The CENP-V/GFA domain-containing protein of Dictyostelium presents a chemically mixed site. Nonpolar side chains on its strands lie among acidic residues and flexible loops, so a binder must cover greasy surface while finding partners for the polar groups it buries. Here a 64-residue helical minibinder is mutated in successive designs, each made from and compared with the best so far, the incumbent. All structures are predictions, and every outcome is computed from them rather than measured.

Target sequence: MEINENTKEFFGSCHCGNVRFHCKLETELLNTETLRCNCSYCLKVRFWEIIVCPKDFKLLKGENDQGNYLNGSKVNDNYFCKGCGVNTYSLIKMEGVPNAPFYAVNVTTIEGITHEQLSKLKITFLDGATDNWQNEPKYHSHI

Starting binder: NEKLAKKLGLAIARSGSEYAKYGYVLLRRFFEKQGASKKEEKRLVDEIFKLYKKYKKELAKLNQ

The predicted pose of the binder on its target:
Amino acid sequence: MEINENTKEFFGSCHCGNVRFHCKLETELLNTETLRCNCSYCLKVRFWEIIVCPKDFKLLKGENDQGNYLNGSKVNDNYFCKGCGVNTYSLIKMEGVPNAPFYAVNVTTIEGITHEQLSKLKITFLDGATDNWQNEPKYHSHI
Amino acid sequence: NEKLAKKLGLAIARSGSEYAKYGYVLLRRFFEKQGASKKEEKRLVDEIFKLYKKYKKELAKLNQ
Repeated sequence: MEINENTKEFFGSCHCGNVRFHCKLETELLNTETLRCNCSYCLKVRFWEIIVCPKDFKLLKGENDQGNYLNGSKVNDNYFCKGCGVNTYSLIKMEGVPNAPFYAVNVTTIEGITHEQLSKLKITFLDGATDNWQNEPKYHSHI
Repeated sequence: NEKLAKKLGLAIARSGSEYAKYGYVLLRRFFEKQGASKKEEKRLVDEIFKLYKKYKKELAKLNQ
């Protein structure tokens, strides 16, 4: 599927193709906020993410081909493909916060997106390492 | 109100520090959808995150 300025949905897949899913978005993909955080987990797995409501997420293939890394309070599911290691998406439950639960989907798993389109996505950089959420981290080219 | 801000700060603290980023983003988007100006949104989110930092320290003491 080709991605353009009007696109509001995407398919995603791991590298080996064993895990595949579909996401709908409330706004155009190329104008939707994406996130990169300097926290330990995100830095180690290079997790560049886009938030998707559960009603808009559908796993199409690979339910039994995924591993699950439980991090922090051990209630959030961080999935990865057992075949190729790609961290595809996480299910974040955060009880008591508006609009939770949700999926955090790895942007680099989006099918049909070009390098130019990736380079132009809106990125919000988050300073989890210093717990300073209202301010962009001073250093973020390495995230 | 103050009671709601305490509930939200505690909920974020209980999810763990590596997930606090989602609390920030979701609350910002929630207040935007409710019609808050960017200035009002910042004040509300800042207040909740002051409480989050307080509760994070309290939870860390319980796990010693």

Initially, the binder's second helix lies across the target's strands, its first helix meets the target loop from M94 to P98, and its third meets the target loop around W133. Mutations always refer to the binder, and the residues they touch belong to the target.

The first design carries G23W, in the second helix, where glycine only grazes the target's M94. The computed verdict is a large gain, and this design becomes the incumbent. The tryptophan rests against target M94 and V97, while binder Y19 adds contacts with V75 and M94 and a hydrogen bond to N76. The first helix gives up some contacts, but the indole probably more than compensates by covering nonpolar surface that glycine cannot reach.

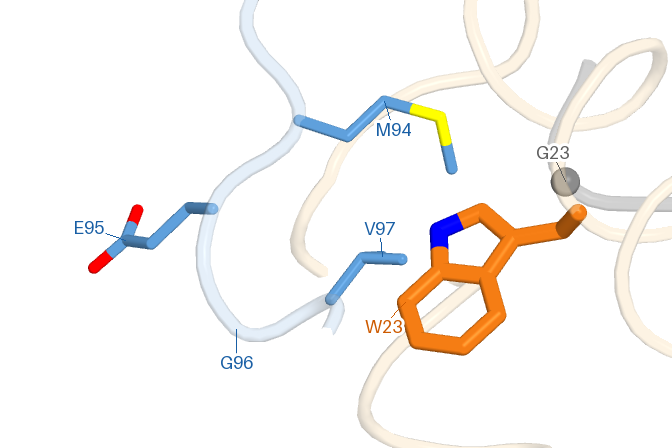
G23W beside target M94, G96 and V97, with the old side chain gray, the new one orange and target residues blue. Here and below, any dashes link polar atoms that lie close in one sampled model; only those that persist from model to model count as bonds in the text.

W23G/R29E/E32K/V45I alters the tryptophan, an arginine paired with the target's E33, and two residues without steady contacts. Introducing these mutations sharply decreases the predicted affinity. The binder shifts, Y19 loses its recent contacts, and binder E29 merely brushes target N99. Removing the tryptophan plausibly explains much of the loss, although an acid placed near E33 may add repulsion.

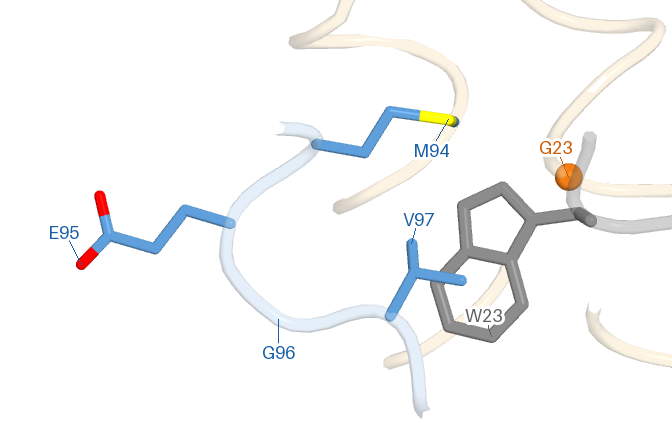
W23G beside target M94, E95, G96 and V97.

R28Y/R29E/D46I/K53T replaces both arginines that pair with target E33, along with two third-helix residues that lightly touch the target near Q134. The modelled complex is likely much looser than the incumbent's. No reliable binding geometry emerges, so new contacts cannot be described. Lost charge complementarity with E33 is a reasonable but untested explanation.

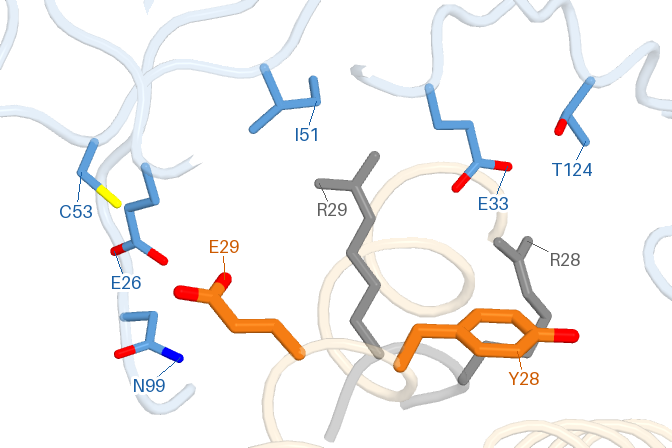
R29E and R28Y with target residues including E26, E33 and N99.

K21T changes a second-helix lysine that lies against target C37, L126 and W133 and forms a salt bridge with E49. The prediction is a large loss. Threonine touches the same three nonpolar residues, but the salt bridge disappears. Because this mutation stands alone, it suggests that packing here is not enough and that E49 needs a long, positively charged partner.

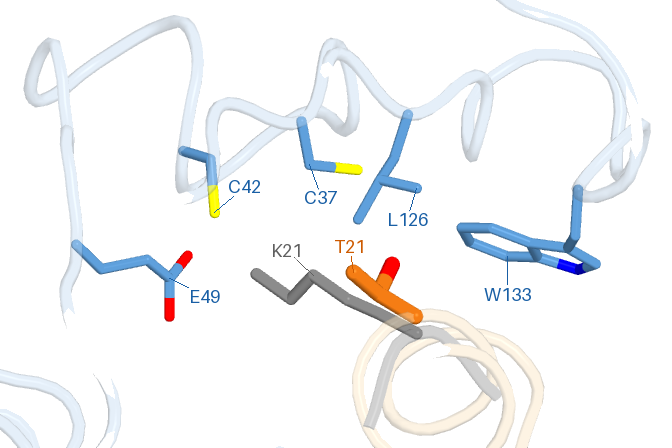
K21T among target C37, E49, L126 and W133.

In E18I/R28K/R29K/F49I, the original residues are a loop glutamate grazing target G72 and S73, the two arginines at E33, and a third-helix phenylalanine against W133. These mutations greatly reduce the expected affinity, and again the binder finds no dependable placement. Keeping positive charge at 28 and 29 is not sufficient in this combination, but the responsible mutation cannot be identified.

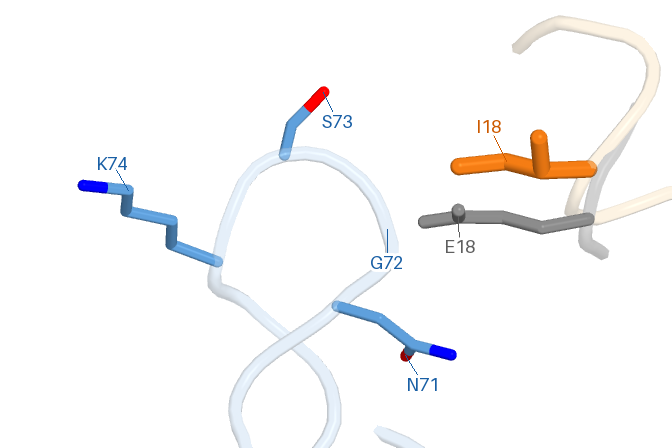
E18I beside target N71, G72, S73 and K74.

W23A tests a small side chain where tryptophan covers target M94 and V97. The resulting complex is predicted to be looser than the incumbent's. Alanine scarcely reaches either residue, and binder Y19 loses contact with V75 and I92. As with glycine, the side chain seems too small to fill the space beside this loop.

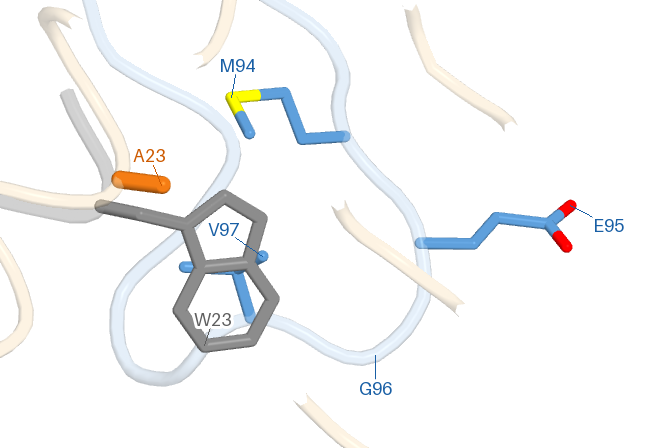
W23A beside target M94, G96 and V97.

E18Q/L26A/R29K/D46K changes the leucine resting on target F102, one arginine paired with E33, and two acids that lightly touch the loops at S73 and Q134. The calculation returns a large loss. Binder A26 touches V97 instead of F102, K29 lies against I51 without the salt bridge, and Y19 parts from N76 and I92. Weaker nonpolar and polar contacts probably both contribute.

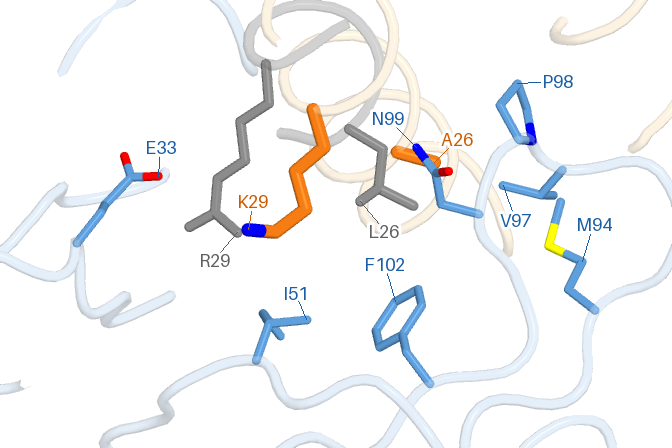
L26A and R29K with target E33, I51, V97 and F102.

L8Y/K21R/L26W/A36V combines two positions lacking steady contacts with the lysine at target E49 and the leucine at F102. Introducing the set increases the predicted affinity, and all four mutations pass into the new incumbent. Binder R21 keeps the salt bridge and the surrounding packing, W26 and W23 both settle on target P98, and Y8 and V36 still make no steady contact. Aromatic rings pack well against proline, and arginine can offer a carboxylate two hydrogen bonds, but no single mutation can be credited.

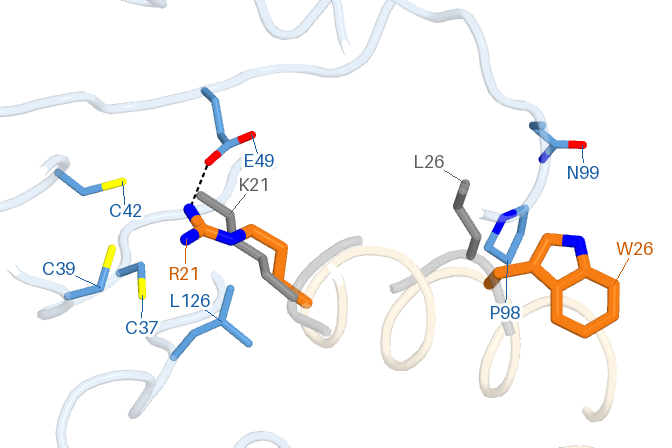
K21R and L26W with target residues including C37, E49 and P98.

R21Q/Y52K replaces the arginine bridging to target E49 and a third-helix tyrosine that lies against and hydrogen-bonds to D131. This complex is expected to be far looser than the incumbent's. Binder K52 forms a salt bridge with D131, but Q21 loses both E49 and C37. The result echoes K21T and suggests that a charge pair elsewhere cannot replace this one, although losing the tyrosine may also matter.

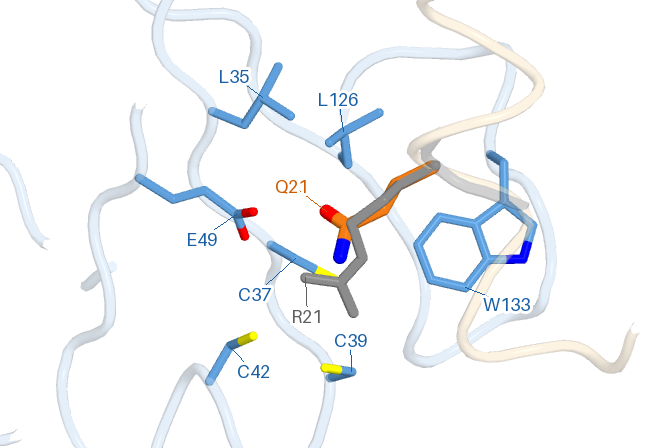
R21Q among target C37, E49, L126 and W133.

Y19M/V25P alters the loop tyrosine that hydrogen-bonds to target N76 and touches I92, M94 and V97, together with a second-helix valine on L35. The modelled outcome is a loss. Methionine retains only the V97 contact, while proline still meets L35. The missing ring and hydroxyl are a likely cost, as is a proline within a helix, where it cannot donate a backbone hydrogen bond.

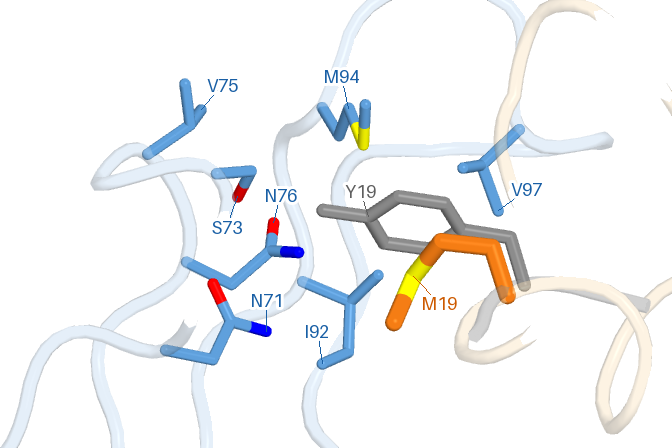
Y19M with target N76, I92, M94 and V97.

K42Y changes a third-helix lysine that only skims the target's N135. The mutation leaves the predicted affinity essentially unchanged, so the incumbent stays. The tyrosine finds no steady partner, though binder D46 gains a hydrogen bond to Q134. An aromatic ring apparently adds little at this peripheral position.

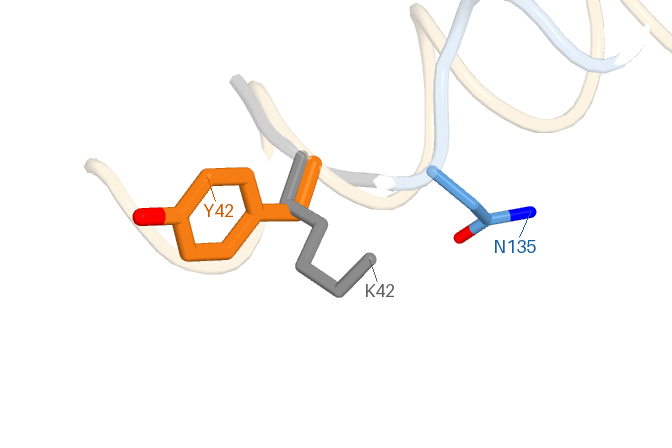
K42Y near target N135.

R21K/W23G/W26L/V45I replaces the arginine at target E49, both tryptophans on P98, and a valine just reaching Q134. The predicted complex is looser than the incumbent's. Lysine preserves the salt bridge and leucine reaches F102 and its neighbours, but the binder shifts, and its E18 and Y19 lose hydrogen bonds to S73 and N76. The tryptophans may therefore help to position the whole binder.

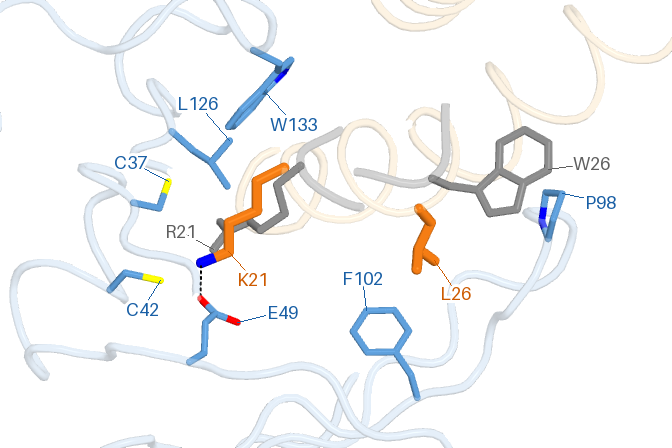
R21K and W26L with target E49, P98, F102 and W133.

S15V/F30K changes a first-helix serine in marginal contact with target M94 and V97, and a second-helix phenylalanine with no steady partner. The computed result is a gain, and both mutations are carried forward. Valine fits against M94, G96 and V97, binder W23 gains a hydrogen bond to the G96 backbone, and K30 makes no steady contact. Better nonpolar packing at 15 is the more visible explanation, though the pair is not separated.

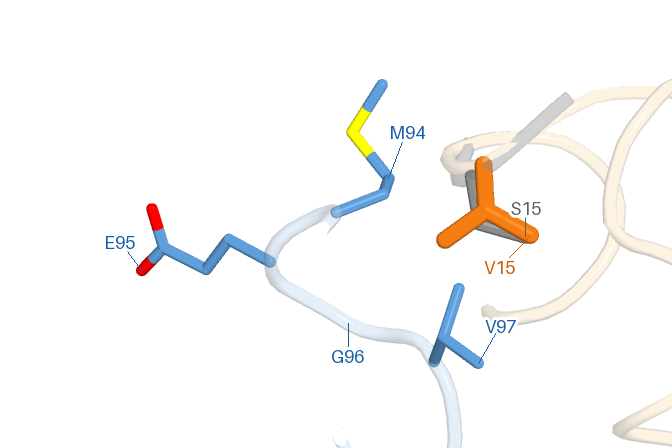
S15V beside target M94, G96 and V97.

Y19Q/R21Q/W26M/F49L alters the tyrosine at target S73 and N76, the arginine at E49, the tryptophan on P98, and the phenylalanine on W133 and Q134. Together these mutations greatly lower the predicted affinity. Binder Q19 turns toward Y41, N71 and N78, Q21 hydrogen-bonds to E49, M26 touches several nonpolar residues, and L49 retains W133. These substitutes seem unable to match a charge pair and three aromatic side chains.

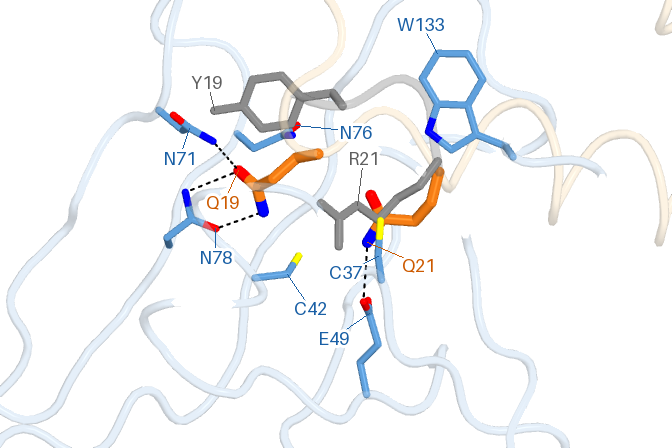
Y19Q and R21Q with target E49, N71, N76 and N78, the old binder laid onto the new pose.

V15S/R21K/W23G/W26L restores starting residues at the valine and two tryptophans lining the target's M94 to P98 loop, and at the arginine facing E49. The complex is likely far looser in the model than the incumbent's. Binder K21 keeps the salt bridge, S15 touches M94 and bonds to the E95 backbone, and L26 returns to F102, while G23 hardly meets the target. Thinner coverage of the loop is the probable cause.

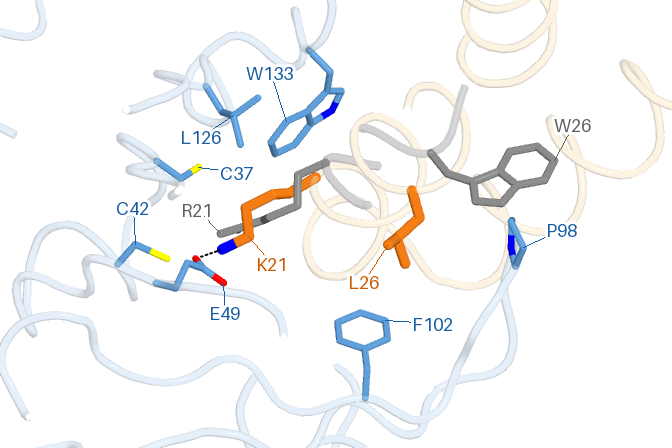
R21K and W26L with target C37, E49, P98 and F102.

W26L/V45I changes one tryptophan on target P98 and the valine now resting on Q134. The verdict is a predicted loss. Both replacements keep the same partners, so the contacts alone do not explain it. Leucine may cover proline less effectively than an indole does, but an effect of the isoleucine cannot be excluded.

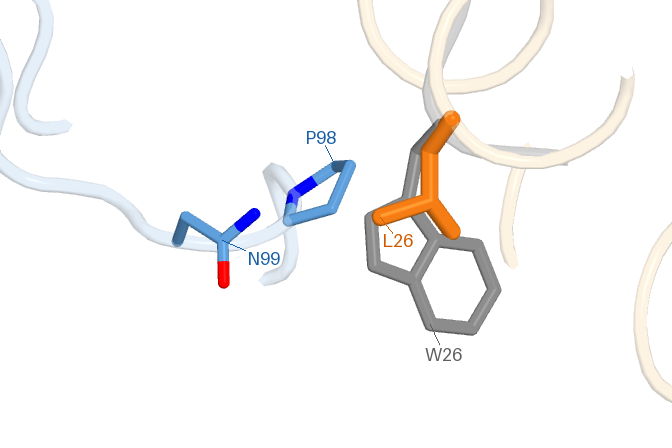
W26L beside target P98 and N99.

Y22L replaces a second-helix tyrosine that hydrogen-bonds to target E49 and also lies against I51, I92, V97 and F102. Introducing leucine greatly decreases the predicted affinity. It touches I92, M94 and F102 but loses E49, I51 and V97, and binder R29 loses its salt bridge with E33. Tyrosine appears to suit this pocket because its ring fills the nonpolar space while its hydroxyl satisfies the acid.

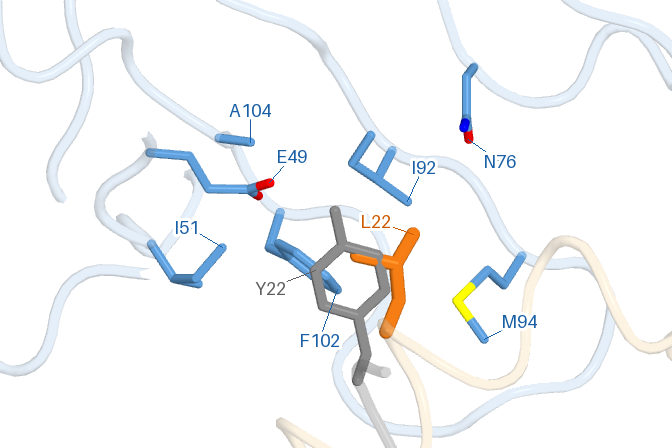
Y22L among target E49, I51, I92 and F102.

The best design overall is thus the incumbent established by S15V/F30K, carrying L8Y/S15V/K21R/G23W/L26W/F30K/A36V. Its interface is modelled with confidence, and it is predicted to bind far better than the starting binder.

Final binder: NEKLAKKYGLAIARVGSEYARYWYVWLRRKFEKQGVSKKEEKRLVDEIFKLYKKYKKELAKLNQ

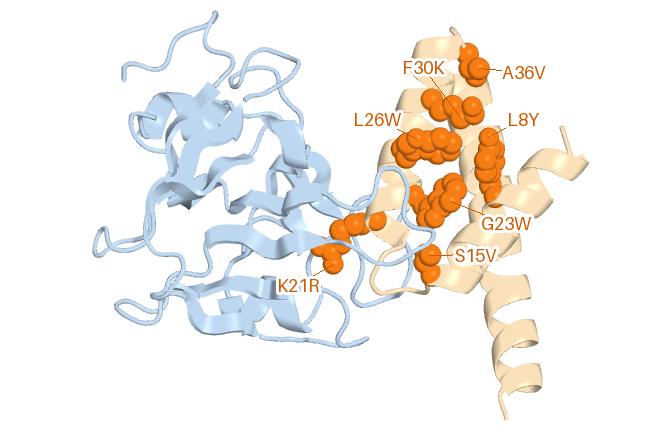
The final complex, with the target pale blue, the binder pale orange and side chains that differ from the start as orange spheres.

The predictions favor a binder that both pairs with the target's E49 and covers its M94 to P98 loop. Single mutations give the firmest guidance: a long cation at binder position 21, tyrosine at 22, and tryptophan rather than a small residue at 23. Combined mutations lend weaker support to valine at 15 and tryptophan at 26 along that loop, tyrosine at 19 between target N76 and the nonpolar patch, and arginines at 28 and 29 facing target E33. Binder F49 and Y52 complete the interface at target W133 and D131, although neither is tested alone.

The models argue against neutral residues at 21, an aliphatic replacement at 22, and glycine or alanine at 23. They also caution against an acid facing E33 or a proline within the second helix, and show no benefit from an aromatic ring at peripheral position 42. Above all, they favor side chains that supply nonpolar packing and a matching polar group together.